The target is the Clostridium UPF0342 protein NT01CX_2274.

Target sequence: MNIYDKVHELANELKECEEVKNFKKYKKAVEAKESSKKMVEDFRKVQLQAYSEQMEKGAASQETMEKLENIGKIISMDLDVSNYMQAEVKFGVLWEDIIKILGKAVDDDFVDHK

Starting antibody Fv, numbered sequentially along VH and along VL: VH: QVQLQESGPGLVAPSQSLSITCTVSGFSLTEYYLNWVRQPPGKGLEWLGMINRNGATTYNSALKSRLSISKDNSKSQVFLKMNSLHTDDTARYYCARMTSPYFDYWGQGTTVTVSS VL: DIVLTQSPASLSASVGETVTITCRASGNIHAIVAWYQQKQGKSPQLLVYYADILADGVPSRFSGSGSGTQYSLKINSLQPDDFGSYYCQHYVGTTTFGGGTKLEIK

Here is the predicted structure of the unmutated complex.
């Protein structure tokens, strides 16, 4: 009970923080415009290629990572995509920080396994 | 259904101006970028310029001084104007819808002949 | 500005053959490459984007590859409907096309 009460309190705080508010806001903005939505979806396809290479070969290739970086630059010329990508990065940092704190509570060496 | 259709003058005299209209349906000009591309008879594709969702334009640097792209979102129309025509401007003119960085739908094109 | 050079400029092949068309960039274009097919008298149609992703509805006998400055479009088991012209394209705020490759029936 105490753990679940604290998890609900954390969830309520997440709803109000700037990282989550901005992420939701800019996700909506991207999804409201078909061109921006398609740019992000096509970027996701290349991300899946990088993930597949990591699973098969232990790491994504340098060429796939350069491709992702340059695609990201190109589609971020669209303001809605740029705002979304930046908000996603900031949310990701927050989420990783939360996972790190929770992970250390279960395993003191969790952070060392990056 | 996504459709693009170009309408132009057909025949134009040298030194005059060209005006072509691209009428679109099945999508909004507030959601997609539109590009103009031309193809001289028997030759390759040449990009002319682009107008984004907000009306900002980018042009082929070699042709920039002669080109103007504008649009009317309420009429679903994009306009190409080219000044100071040469016979080398004879081509089929296409409009194309862009999902950056590629063109996913093209009009059928309209042929413009520049001849005295 | 990036210049795209396609080779060959024209190519003759028979139905059932496999052909490869090459696009060379004057500088690294980081796989920001699309390929278009244009049948005679028709508008171009998107085949491949981001160097190696097939557009919806494109048969798997088409494939793209490459990195850096060298990119290729491969067509396995040519069909009668594949004859026409092929163009590579790059975008970096502005668009450039390759000079085209005409694929003709032998």
């Amino acid at each position: 009970m105490n753990i679940y009460d604290k998890v609900h309190e954390l969830a309520n705080e997440l709803k109000e923080c700037e990282e989550v508010k901005n992420f939701k806001k800019y996700k909506k903005a991207v999804e409201a415009k078909e061109s921006s939505k398609k740019m992000v979806e096509d970027f996701r396809k290349v991300q899946l290629q990088a993930y597949s290479e990591q699973m098969e070969k232990g790491a994504a290739s340098q060429e796939t990572m350069e491709k992702l970086e340059n695609i990201g630059k190109i589609i971020s010329m669209d303001l809605d995509v740029s705002n979304y990508m930046q908000a996603e990065v900031k949310f990701g940092v927050l989420w990783e920080d939360i996972i790190k704190i929770l992970g250390k509570a279960v395993d003191d060496d969790f952070v060392d396994h990056k | 259904q996504v459709q693009l259709q170009e309408s132009g003058p057909g025949l134009v005299a040298p030194s005059q101006s060209l005006s072509i209209t691209c009428t679109v349906s099945g999508f909004s000009l507030t959601e997609y970028y539109l590009n103009w591309v031309r193809q001289p008879p028997g030759k390759g594709l040449e990009w002319l310029g682009m107008i984004n969702r907000n009306g900002a334009t980018t042009y082929n640097s070699a042709l920039k001084s002669r080109l103007s792209i504008s649009k009317d979102n309420s009429k679903s129309q994009v306009f190409l104007k080219m000044n100071s025509l040469h016979t080398d401007d004879t081509a089929r003119y296409y409009c194309a819808r862009m999902t950056s960085p590629y063109f996913d739908y093209w009009g059928q094109g309209t042929t413009v002949t520049v001849s005295s | 500005d990036i210049v795209l050079t396609q080779s060959p400029a024209s190519l003759s092949a028979s139905v059932g053959e496999t052909v490869t068309i090459t696009c060379r960039a004057s500088g690294n274009i980081h796989a920001i490459v699309a390929w278009y097919q244009q049948k005679q008298g028709k508008s171009p149609q998107l085949l491949v984007y981001y160097a190696d992703i097939l557009a919806d509805g494109v048969p798997s006998r088409f494939s793209g590859s490459g990195s850096g400055t060298q990119y290729s479009l491969k067509i396995n088991s040519l069909q009668p409907d594949d004859f026409g012209s092929y163009y590579c394209q790059h975008y970096v705020g502005t668009t450039t096309f390759g000079g085209g490759t005409k694929l003709e029936i032998k």

Every structure and binding outcome here comes from computation, not from experiment.

VL Ile32, in CDR-L1, packs against target Asn70 and Ile71. Would the VL Ile32Leu mutant be predicted to bind less well than the starting design?

Result: Yes, far less well, with no reliable pose. Leucine is equally large and greasy but branches farther from the backbone, so shape probably matters here.

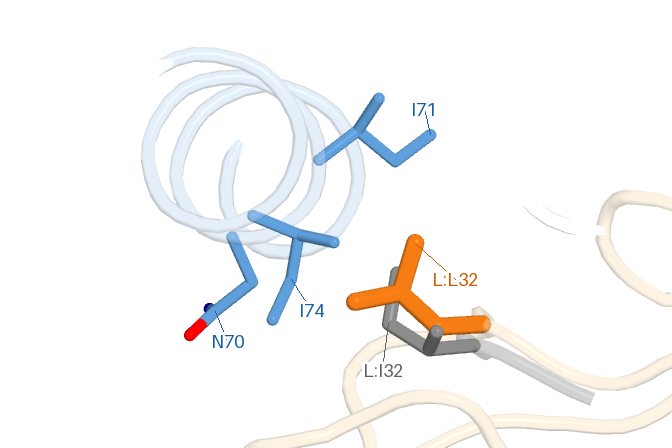
VL Ile32Leu overlaid on the earlier pose near target Asn70, Ile71 and Ile74, with the old side chain gray, the new one orange and target residues blue. Throughout, dashed lines are the polar contacts of just the one model drawn; only those that persist from model to model count as bonds in the text.

VH Tyr32, in CDR-H1, rests on target Glu34 and Ser35. What would you expect from VH Tyr32Leu?

Result: Expect much weaker binding. The mutant cannot be placed confidently, perhaps because a flat ring with a hydroxyl suits this polar surface better than leucine.

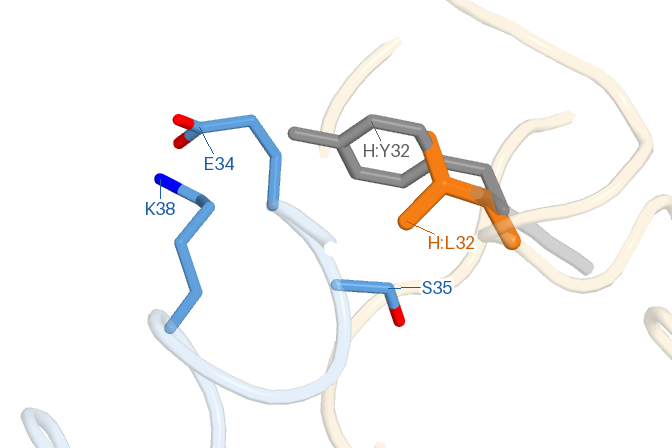
VH Tyr32Leu overlaid on the earlier pose near target Glu34, Ser35 and Lys38.

VL Asn28 grazes target Glu66, and VL Tyr91, in CDR-L3, packs on target Ile74. What should VH Tyr32Lys, VL Asn28Tyr and VL Tyr91Gln together do to predicted binding?

Result: Weaken it greatly, leaving no dependable pose. Trading two contacting rings for flexible polar chains may cost packing, but the replacements cannot be judged separately.

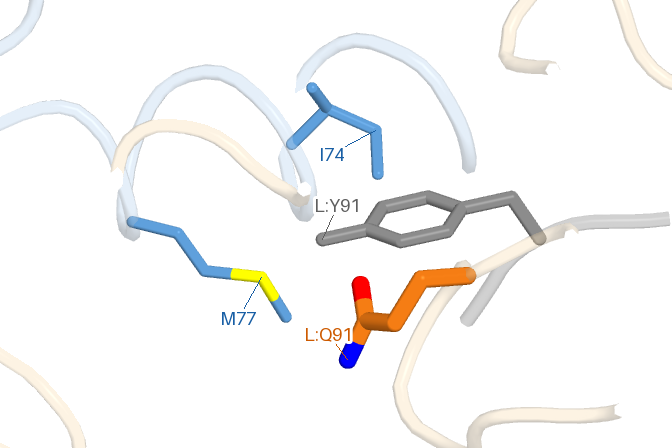
VL Tyr91Gln beside target Ile74 and Met77.

VH Arg53, in CDR-H2, forms a salt bridge with target Asp78 and hydrogen-bonds to Ser36, though it lies near the like-charged Lys33. VL His30 and Ala31 pack on target Asn70 and Lys67, respectively. Say we combine VH Arg53Asn, VL His30Thr and VL Ala31Asp: predicted gain, loss or no real change?

Result: A large loss, and the pose is uncertain. Neutral asparagine cannot keep the salt bridge, which is one possible cause.

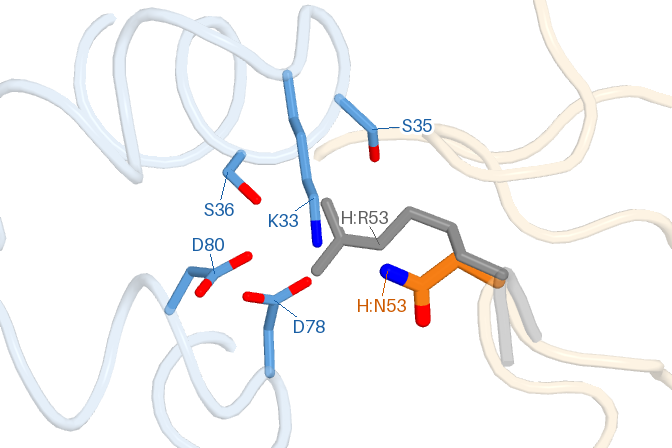
VH Arg53Asn overlaid on the earlier pose near target Lys33, Ser36 and Asp78.

VL Tyr50, in CDR-L2, packs on target Asp42, Val46 and Ile71 and makes a backbone hydrogen bond with Lys67. Does VL Tyr50Trp, together with VH Arg53Lys and VL Ile32Val, cost any predicted binding?

Result: Yes, a great deal, and no convincing pose emerges. Each replacement keeps its chemical class but changes size or reach, suggesting that at least one site needs a close fit.

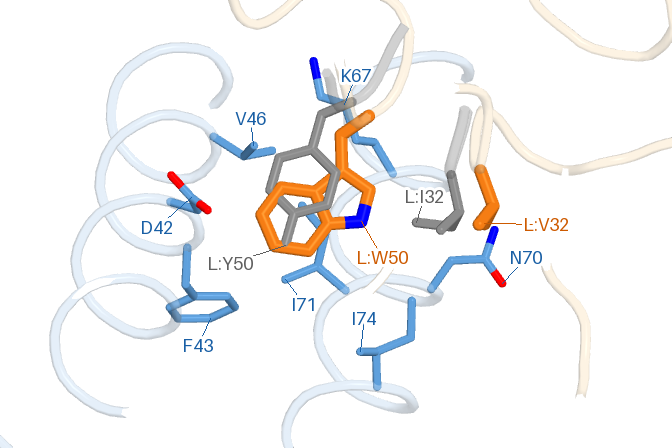
VL Tyr50Trp and Ile32Val among target Asp42, Val46, Lys67, Asn70 and Ile71.

VL Ile32 still lies against target Asn70 and Ile71. Briefly: VL Ile32Asn and predicted binding?

Result: Impairs it severely, without a trustworthy pose. An amide probably makes a poor partner for the target's hydrophobic Ile71.

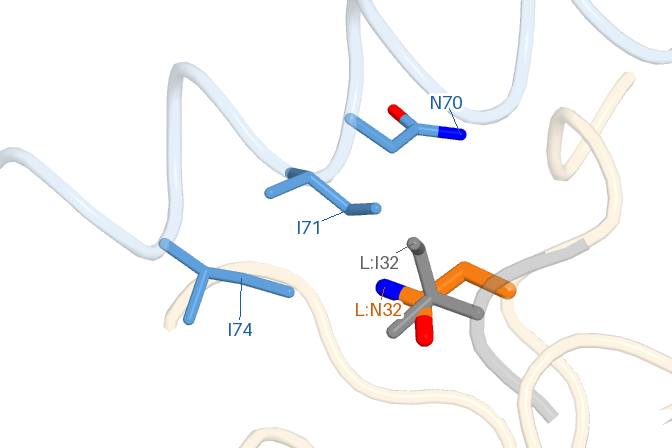
VL Ile32Asn beside target Asn70, Ile71 and Ile74.

VH Thr99, in CDR-H3, packs on target Lys38. Would the VH Thr99Gln mutant be predicted to bind less well than the running best?

Result: No, far better, and it becomes the running best. Glutamine keeps the Lys38 contact, packs on target Ser35 and hydrogen-bonds to its backbone. VH Glu31 also gains hydrogen bonds to the backbone of target Glu34 and Ser35. The longer polar side chain seems to anchor this helix, outweighing the contacts lost between VH Tyr32, Arg53 and Ser100 and target Glu34, Ser36 and Met39, respectively.

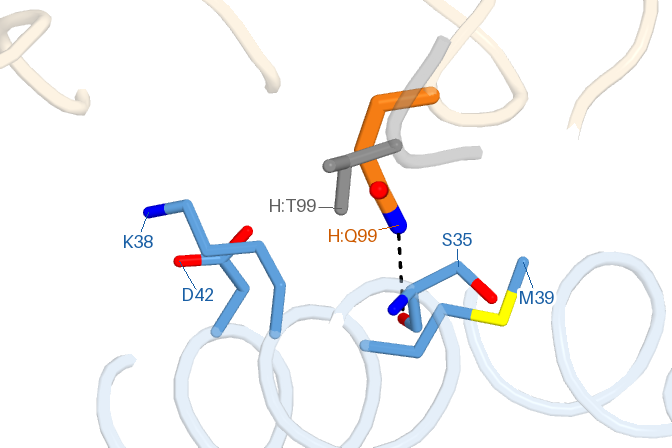
VH Thr99Gln beside target Ser35, Lys38, Met39 and Asp42.

VH Ser100 now only brushes target Met39 and Ile74, while VH Pro101 packs on Ile74 and VL His30 on Asn70. What would you expect from VH Ser100Asn, VH Pro101Ala and VL His30Lys together?

Result: Expect much weaker binding. VH Asn100 packs on target Met39 and Ile74, VL Lys30 keeps the Asn70 contact, and VH Ala101 has no consistent partner. An amide against hydrophobic side chains may be a poor trade.

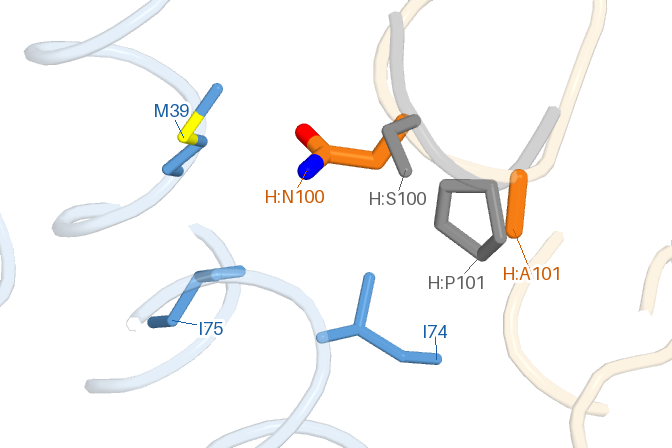
VH Ser100Asn and Pro101Ala near target Met39, Ile74 and Ile75.

VL Ile53, in CDR-L2, packs on target Lys45, while VH Arg53 pairs with target Asp78 and VH Gln99 holds Ser35 and Lys38. What should VH Arg53Asn, VH Gln99Asn and VL Ile53Phe do to predicted binding?

Result: Weaken it greatly. VH Asn53 loses steady contact, and the shorter VH Asn99 merely packs on target Ser35. VL Phe53 spreads over target Asp42, Lys45 and Val46, but the lost polar contacts probably matter more.

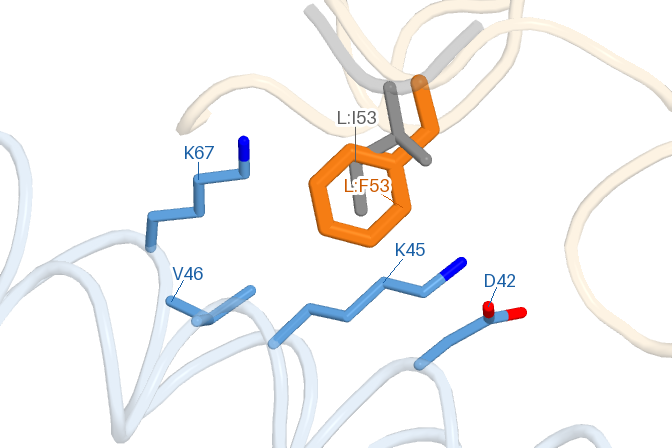
VL Ile53Phe beside target Asp42, Lys45 and Val46.

VL Ala31, in CDR-L1, packs on target Lys67. Say we combine VL Ala31Tyr with VH Ser100Asn and VL His30Lys: predicted gain, loss or no real change?

Result: No real change, so the running best stays. VL Tyr31 covers target Glu66 and Lys67, VL Lys30 stays on Asn70, and VH Asn100 skims Ile74 and Met77. VL Ile32 and Ser67 let go of target Asn70 and Glu63, so gains and losses may cancel.

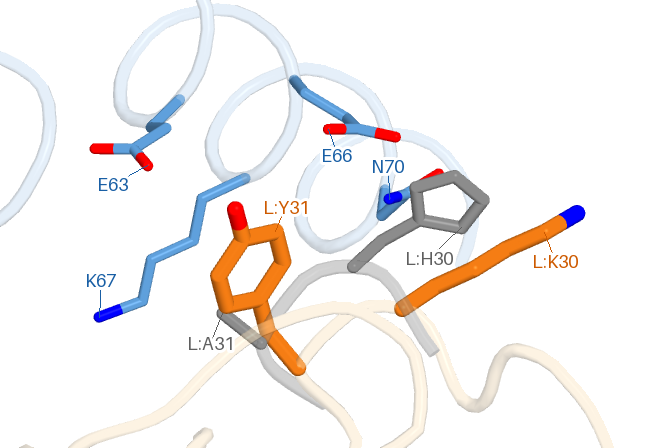
VL Ala31Tyr and His30Lys near target Glu63, Glu66, Lys67 and Asn70.

VH Ser100 remains in light contact with target Met39 and Ile74. Does VH Ser100Asn alone cost any predicted binding?

Result: Yes, a great deal. Asparagine packs on target Met39, while VL Tyr50 loses its packing on Asp42. The larger residue may shift the interface. The previous mutant's other replacements apparently offset this cost, though the contacts do not show how.

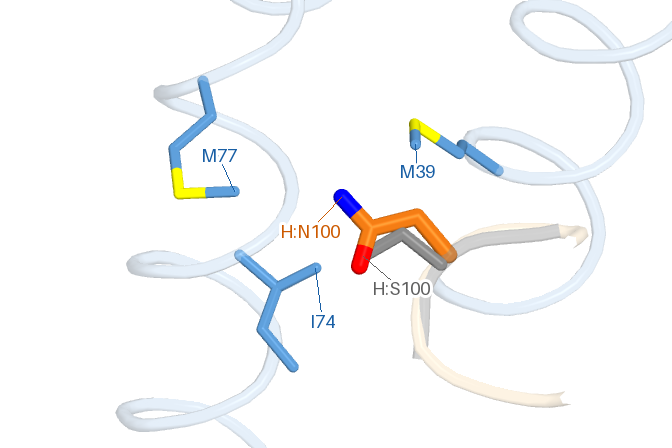
VH Ser100Asn beside target Met39, Ile74 and Met77.

VL Tyr49, a framework residue, hydrogen-bonds to target Lys38 and Asp42 and packs on the latter. Briefly: VL Tyr49Phe and predicted binding?

Result: Impairs it sharply, with no credible pose. Only the hydroxyl is removed, which suggests that its hydrogen bonds are central.

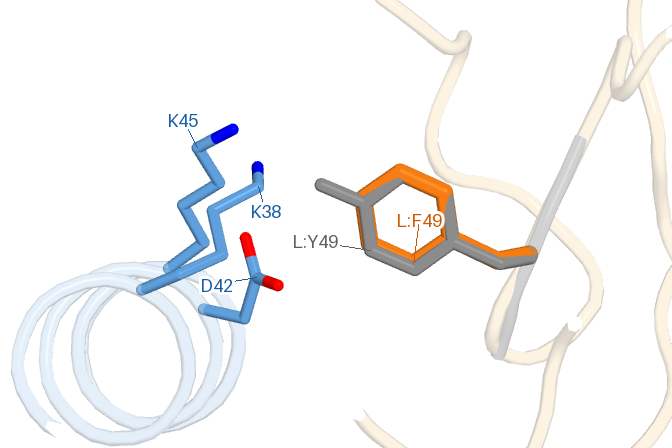
VL Tyr49Phe overlaid on the earlier pose near target Lys38, Asp42 and Lys45.

VH Pro101, VL Ala31 and VL Ile53 pack on target Ile74, Lys67 and Lys45, respectively. Would a mutant with VH Pro101Ala, VL Ala31Gly and VL Ile53Phe be predicted to bind less well than the running best?

Result: No, better, and all three are carried forward. VL Phe53 again covers target Asp42, Lys45 and Val46, VH Ala101 packs on Ile74, and VL Gly31 hardly reaches Lys67. VL Asn28 and His30 gain hydrogen bonds to target Glu66. VH Arg53 leaves target Lys33 and exchanges its salt bridge for a hydrogen bond to the Met77 backbone. Broader ring packing and a resettled CDR-L1 may both help, but no replacement can take sole credit.

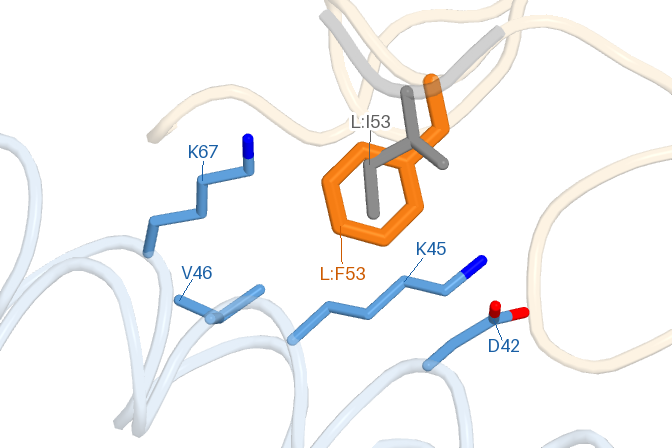
VL Ile53Phe beside target Asp42, Lys45, Val46 and Lys67.

VL Ile32 now packs on target Asn70, Ile71 and Ile74. What would you expect from VL Ile32Gly?

Result: Expect weaker binding. Glycine only grazes target Asn70. VH Tyr33 and VL Tyr91 pick up target Met77, and VH Arg53 regains its salt bridge, but these apparently cannot replace isoleucine's close hydrophobic fit.

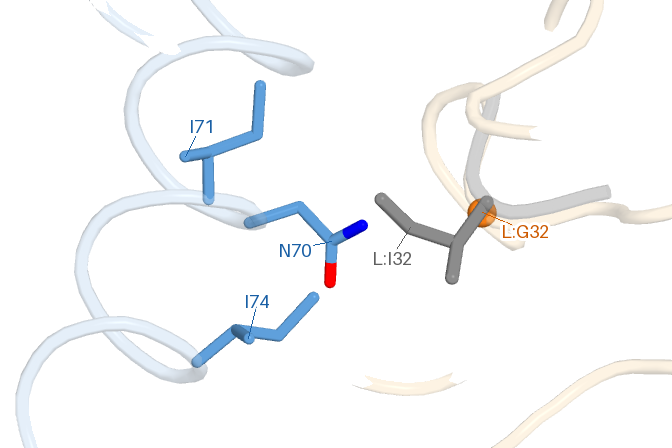
VL Ile32Gly beside target Asn70, Ile71 and Ile74.

VH Tyr32 packs on target Ser35, VH Arg53 contacts Met77 and Asp78, and VH Gln99 hydrogen-bonds to Ser35 and packs on Lys38. What should VH Tyr32Asn, Arg53Tyr and Gln99Leu do to predicted binding?

Result: Weaken it greatly. VH Asn32 just reaches target Ser35, and VH Tyr53 skims Met77 and Leu79. VH Leu99 packs on target Ser35, Lys38 and Met39 without hydrogen bonding, and VH Glu31 loses its hold on Glu34 and Ser35. Packing probably cannot replace this polar network.

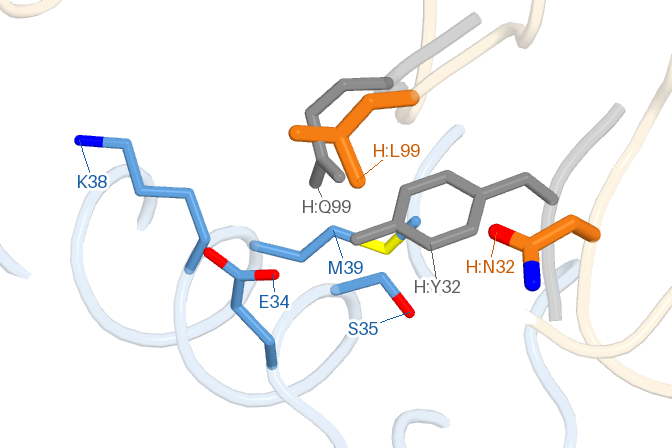
VH Gln99Leu and Tyr32Asn near target Glu34, Ser35, Lys38 and Met39.

The best design overall carries VH Thr99Gln, VH Pro101Ala, VL Ala31Gly and VL Ile53Phe. It has a confidently modelled interface and is predicted to bind far better than the starting design.

Final sequence: VH: QVQLQESGPGLVAPSQSLSITCTVSGFSLTEYYLNWVRQPPGKGLEWLGMINRNGATTYNSALKSRLSISKDNSKSQVFLKMNSLHTDDTARYYCARMQSAYFDYWGQGTTVTVSS VL: DIVLTQSPASLSASVGETVTITCRASGNIHGIVAWYQQKQGKSPQLLVYYADFLADGVPSRFSGSGSGTQYSLKINSLQPDDFGSYYCQHYVGTTTFGGGTKLEIK

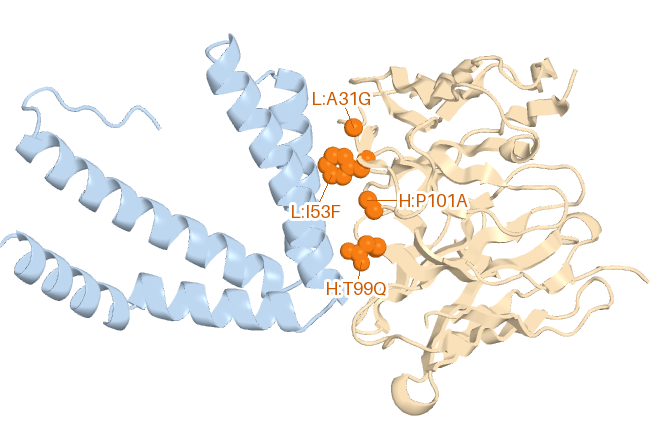
The final complex, with the target pale blue, the binder pale orange and side chains that differ from the start as orange spheres.

Along the target helix from Glu34 to Val46, the predictions favor hydrogen bonds supported by rings: glutamine at VH 99 with VH Glu31 and Tyr32 around Ser35, and tyrosine at VL 49 for Lys38 and Asp42. Against the helix bearing Ile71 and Ile74, they favor isoleucine at VL 32, alongside VL Tyr50 and Tyr91. At the edges, the best model pairs VL Asp52 with target Lys67, VL Asn28 and His30 with Glu66, and VH Arg53 with Met77 and Asp78. Phenylalanine at VL 53 and the small VH Ala101 and VL Gly31 are supported only as a set.

The predictions argue against reshaping or removing the VL Ile32 side chain, dropping the VL Tyr49 hydroxyl, or placing leucine at VH 32 or, on its own, asparagine at VH 100. Replacing VH Arg53 or Gln99 also fares poorly, though each is tested only alongside other changes.